Editing a minibinder against the anti-sigma-F factor RsbW

The target was RsbW from Actinomycetes: MNDEGPGSRASGGMPAVDRSLDEVIELRLPAETYQIPLVRMLAQAVAARADYGLDAIADAKMAVDEACAQVVSTAAPGAAMTCQFTVSPEGIRFTVKTRTGQPEPPSERSFGWHVLTTLAANVSARSVPDPAEDGYALTLDLDLHREASG

The starting design was a minibinder of 68 residues: MTEEERARRERLEALLARNIRRMNYLIARHKRMLARGEATREDRERFKVFVRLFKEETTEIKEMLAAI

Two binder helices lay across the site. The first ran from the target's acidic Asp55 and Asp59 to a largely nonpolar patch around its Phe111, His114 and Val115. The second touched that patch too, along with the target helix bearing Lys61, Met62, Asp65, Glu66 and Ser73. All structures and changes in binding described here were computed, and none was measured experimentally.

1. The first candidate, R22Q+E42F, left predicted affinity about the same. In the binder's first helix, Arg22 had formed a salt bridge with target Asp59 and rested on Leu119, whereas glutamine only grazed them. In the second helix, Phe42 exchanged a hydrogen bond to target Ser73 for packing against Ala69, Gln70 and Ser73. A loss and a gain may have cancelled, or neither mattered much. The starting design remained the running best.

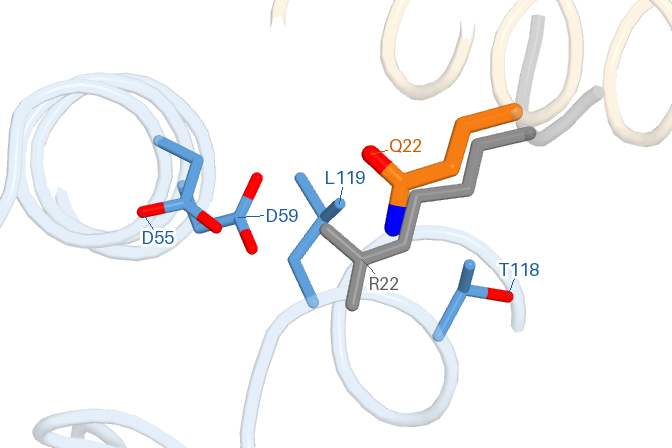
R22Q is shown with the old side chain in gray, the new one in orange, and target Asp55, Asp59, Thr118 and Leu119 in blue. Dashes in these pictures mark polar contacts in a single prediction; the text counts only contacts that most of the models share.

2. L26Y was computed to be strongly unfavorable. Tyrosine met the same target residues as leucine had: Phe111, His114, Val115 and Thr118. Nearby, binder Tyr25 gained contact with target His114, while binder Arg22 lost target Leu119. The larger, more polar ring may have fitted this patch poorly and displaced its neighbors.

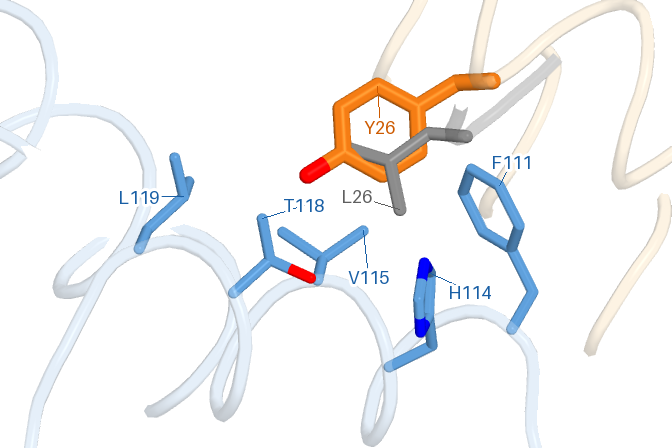
L26Y is shown with target Phe111, His114, Val115, Thr118 and Leu119.

3. With R29F, predicted affinity was higher. Arginine, late in the first helix, had leaned on target His114 and hydrogen-bonded to it. Phenylalanine gave up that bond but touched both His114 and Phe111, although binder Leu26 lost contact with target His114 and Thr118. An aromatic face probably suited the two target rings better than a charged chain did. This candidate became the running best.

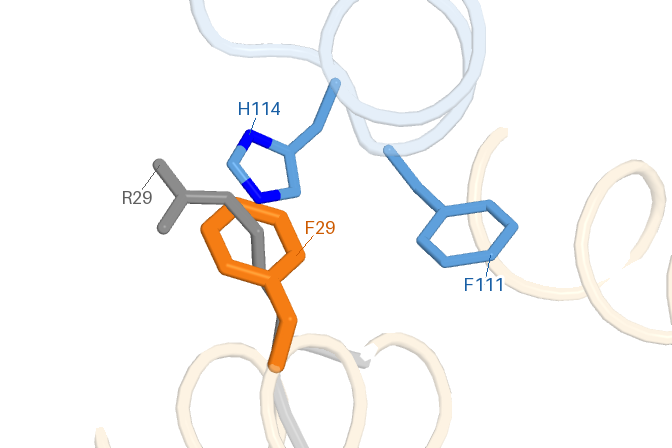
R29F appears beside target Phe111 and His114.

4. R18L+R22L gave much lower predicted affinity. Both binder arginines had formed salt bridges with target Asp59 and hydrogen bonds to Ser149. The leucines still lay against target Asp55 and Leu119, respectively, but could supply none of those polar interactions. Removing both positive charges beside an acidic patch was the likely cause, though the cost could not be assigned to either edit alone.

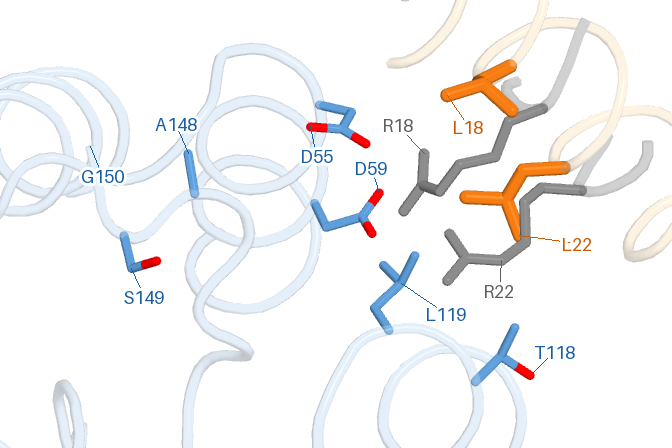
R18L+R22L is shown with target Asp55, Asp59, Thr118, Leu119 and Ala148 to Gly150.

5. Y25H was computed to be neutral and was not kept. Tyrosine in the first helix had both packed against target His114 and hydrogen-bonded to it. The smaller histidine retained only the hydrogen bond, which may have been enough at this position.

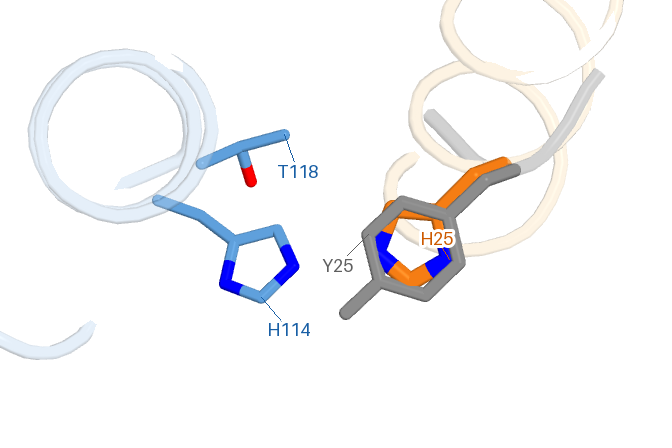
Y25H is drawn with target His114 and Thr118.

6. Predicted affinity hardly moved with F47R, and the running best stood. Arginine lay against target Phe111, as the second-helix phenylalanine had, perhaps using the nonpolar stretch of its side chain. This suggested that binder position 47 did not need an aromatic ring.

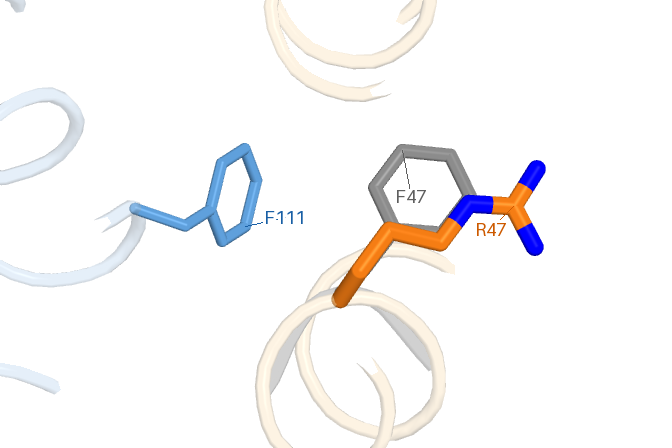
F47R appears next to target Phe111.

7. Y25N+D43W was computed to be highly unfavorable. Binder Tyr25 had engaged target His114, and binder Asp43 had touched target Phe111 and hydrogen-bonded to its backbone. The edited binder could not be placed reliably, so its contacts were unknown. Bulky tryptophan cannot accept a hydrogen bond as aspartate does, which offered one explanation, but the asparagine could also have contributed.

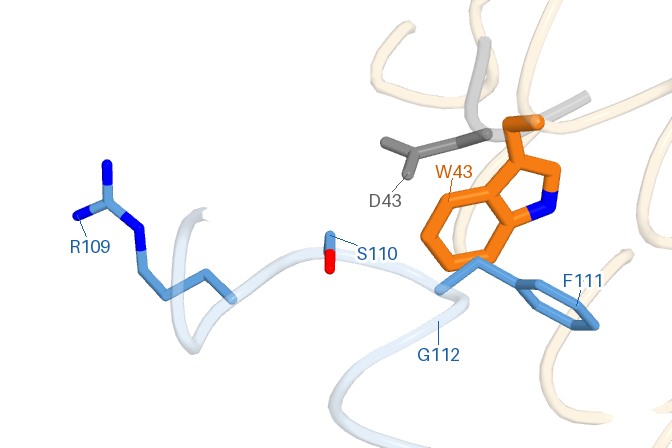
D43W is shown with target Arg109, Ser110, Phe111 and Gly112.

8. F50T+K55E raised predicted affinity, and both second-helix edits entered the running best. Binder Phe50 had contacted target Phe111 and Val115, while the smaller threonine reached only Phe111. Binder position 55 had no lasting contact with the target as either lysine or glutamate. The contacts did not explain the gain, and neither edit was tested alone.

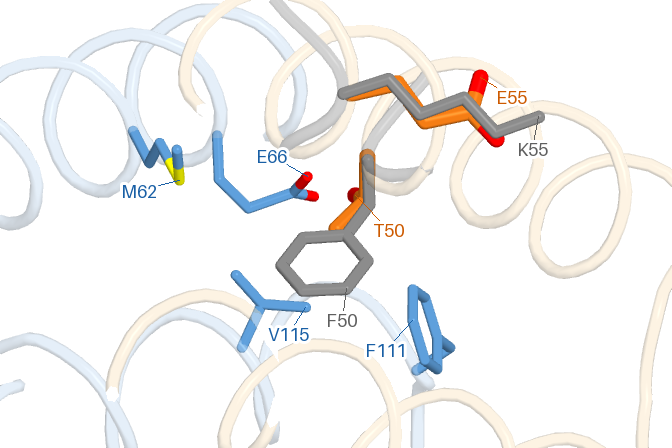
F50T+K55E is drawn with target Met62, Glu66, Phe111 and Val115.

9. L12I+R21H made no appreciable difference to predicted affinity and was set aside. In the first helix, Leu12 had brushed target Leu54, and Arg21 had hydrogen-bonded to the backbone of target Gly150. Neither replacement held a consistent contact. A glancing touch and a bond to a probably mobile chain end seemed to be worth little.

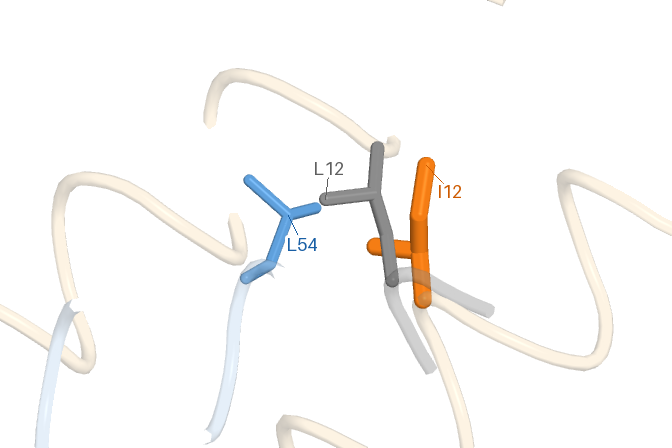
L12I is shown with target Leu54.

10. The reversion F29R lowered predicted affinity sharply. Arginine recovered its hydrogen bond to target His114 but lost the ring's contact with Phe111. Binder Tyr25 also let go of target His114, and binder Arg22 of target Leu119. The result supported the inference that covering both target rings was worth more than that hydrogen bond, and Phe29 stayed.

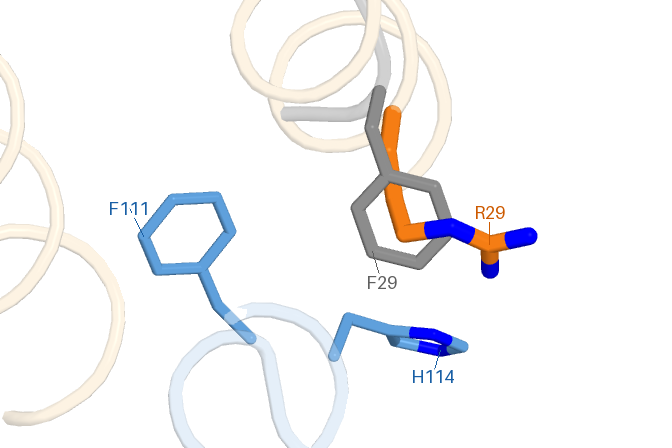
F29R is drawn beside target Phe111 and His114.

11. For E42L, the computed effect was negligible, and the edit was dropped. Leucine replaced glutamate's hydrogen bond to target Ser73 with simple packing on the same residue. Elsewhere, binder Arg18 gained a salt bridge to target Asp55, while binder Arg22 lost its hold on target Leu119 and the Ser149 backbone. The bond to Ser73 appeared dispensable.

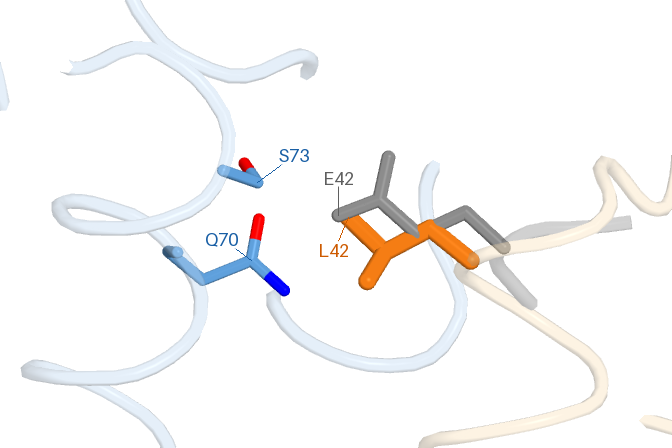
E42L appears with target Gln70 and Ser73.

12. F29E was computed to be unfavorable. Glutamate kept contact with target His114 but, like arginine, failed to pack against Phe111. Since side chains of either charge fared worse than phenylalanine at binder position 29, the missing nonpolar contact was a likelier cause than the sign of the charge.

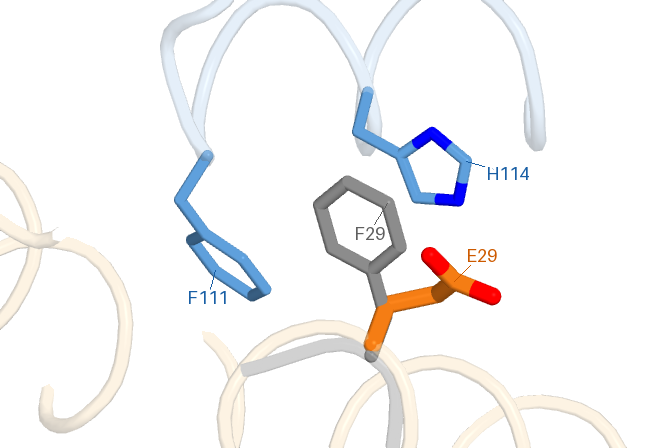
F29E is shown next to target Phe111 and His114.

13. With L15R, predicted affinity stayed level, so leucine was retained. This first-helix residue had rested against target Leu54 and Asp55. Arginine kept the Leu54 contact and formed a salt bridge with Asp55. Charged groups must shed some water to pair, which may be why the added bridge brought no net benefit.

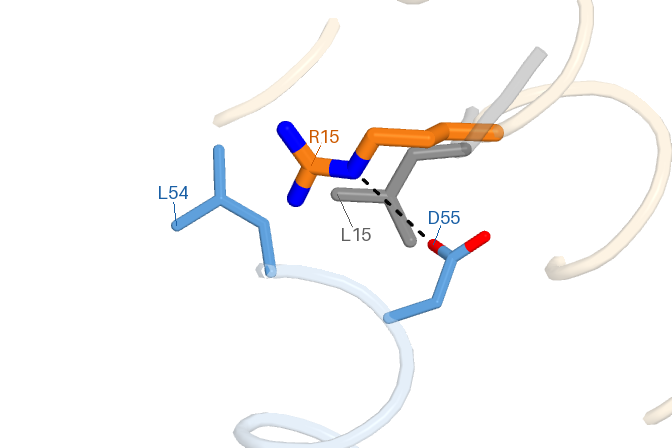
L15R is drawn with target Leu54 and Asp55.

14. E42F, now on its own, was computed to be neutral and was not adopted. The ring lay against target Gln70 and Ser73 in place of the hydrogen bond to Ser73. Glutamate, leucine and phenylalanine had thus performed alike, suggesting that this edge of the site cared little about side-chain chemistry.

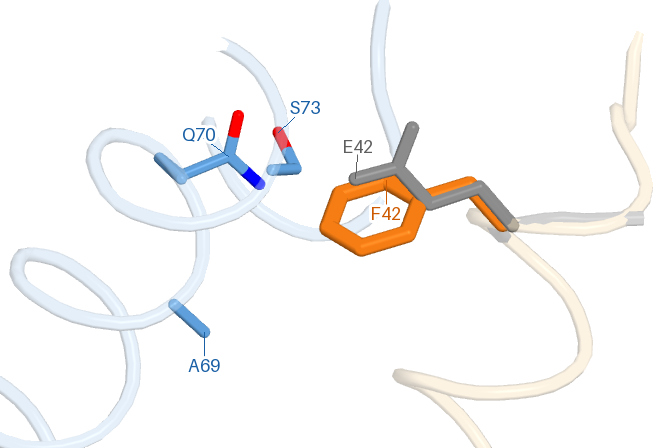
E42F is shown with target Ala69, Gln70 and Ser73.

15. Predicted affinity was far lower with D43A. Early in the second helix, aspartate had nestled against target Ser110 and Phe111 and hydrogen-bonded to the Phe111 backbone. Alanine lost the bond and scarcely reached Phe111. A carboxylate suits the exposed backbone amides at the start of a helix, where Phe111 sat, so binder Asp43 probably served as an anchor. That reading also fitted candidate 7.

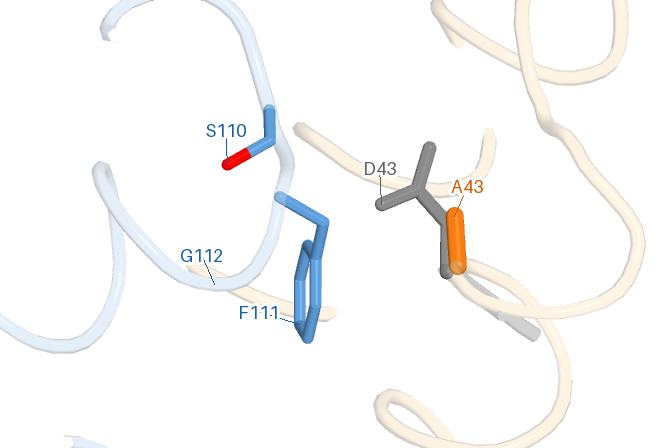
D43A appears beside target Ser110, Phe111 and Gly112.

16. H30M produced essentially the same predicted affinity, leaving the running best unchanged. Histidine and methionine both contacted target Phe111 from the first helix. A flexible nonpolar chain apparently served as well as the imidazole ring at this spot.

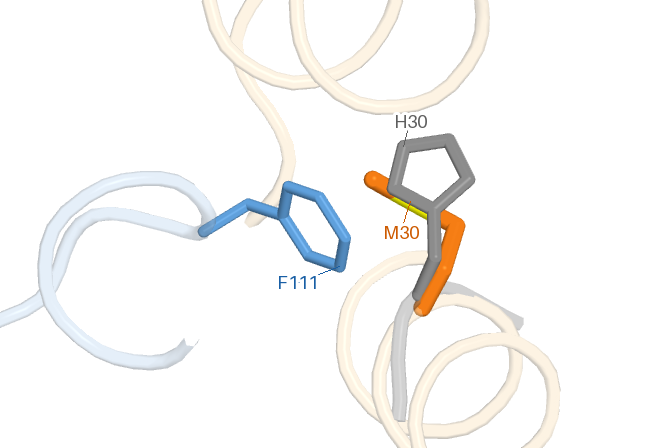
H30M is drawn with target Phe111.

17. F47G was computed to be favorable and was carried forward. Removing the ring left almost no contact with target Phe111, but the interface shifted elsewhere. Binder Leu26 gained target Thr118, binder Leu53 gained target Met62, and binder Glu56 formed a salt bridge with target Arg40. Meanwhile, the binder's Arg22, Glu42 and Arg46 lost interactions with target Leu119, Ser73 and Asp65, respectively. Glycine usually destabilizes a helix, but here the lost bulk may have let the binder settle differently, as the large arginine of candidate 6 would not have.

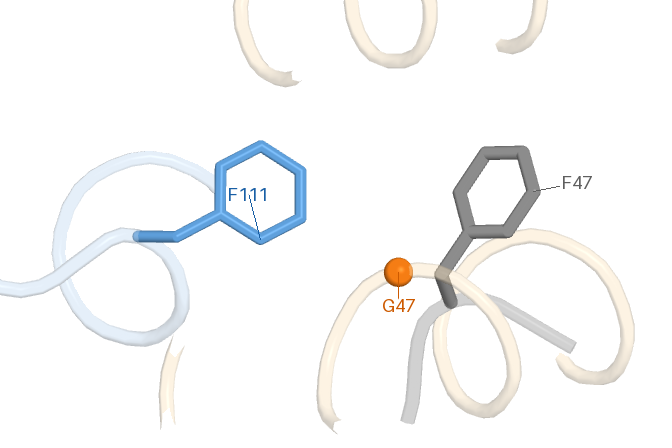
F47G is shown beside target Phe111.

18. N19K led to much lower predicted affinity. Asparagine in the first helix had only skimmed target Met62, whereas lysine formed salt bridges with Asp55 and Asp59. However, binder Arg18 lost its bridge to target Asp59, binder Arg22 its hydrogen bond to the target's Thr118 backbone, and binder Glu56 its bridge to target Arg40. Binder Arg46 regained target Asp65 and Ala69. Lysine may have competed for acidic groups that already had partners and disturbed the wider fit.

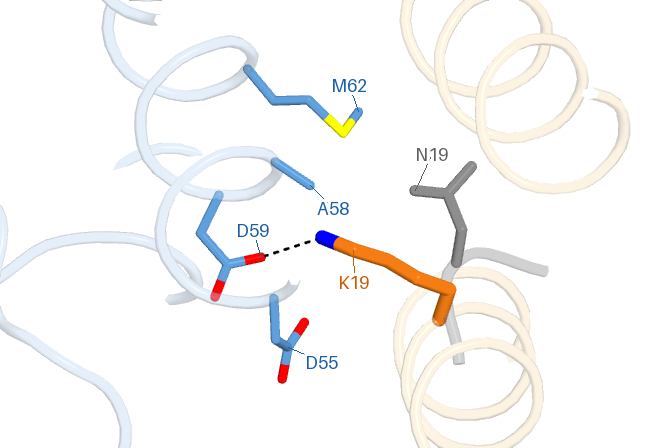
N19K appears with target Asp55, Ala58, Asp59 and Met62.

The overall best was candidate 17, which carried R29F+F47G+F50T+K55E and had a confidently modelled interface and far higher predicted affinity than the start. Its sequence was: MTEEERARRERLEALLARNIRRMNYLIAFHKRMLARGEATREDRERGKVTVRLFEEETTEIKEMLAAI

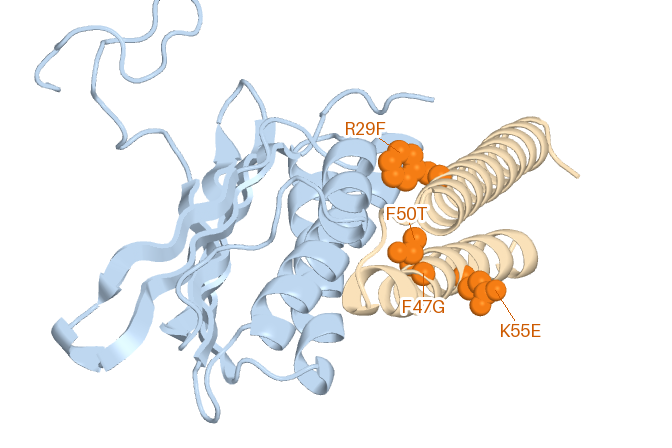
The whole final complex is shown with the target in pale blue, the binder in pale orange, and side chains that differ from the start as orange spheres.

Taken together, the predictions favored a binder that surrounded target Phe111 and His114 with well-fitted side chains. That meant phenylalanine at binder position 29 to span both rings, leucine at 26 against the nonpolar patch, and aspartate at 43 to bond with the Phe111 backbone. Small residues were favored nearby in the second helix: glycine at 47, and threonine at 50, though the latter was assessed only together with Glu55.

Toward the other end of the site, the predictions favored keeping the binder's Arg18 and Arg22 pair opposite the acidic patch of target Asp55 and Asp59. In the final model, binder Leu53 and Phe54 also covered target Met62, and binder Glu56, Glu57 and Glu60 faced the basic patch of target Arg40 and Lys61, although no edit tested those positions. Binder positions 15, 30 and 42 tolerated the replacements tried without benefit. The predictions argued against a charged residue at 29, tyrosine at 26, loss of the carboxylate at 43, leucines in place of both arginines, and an extra lysine at 19 beside acids that were already paired.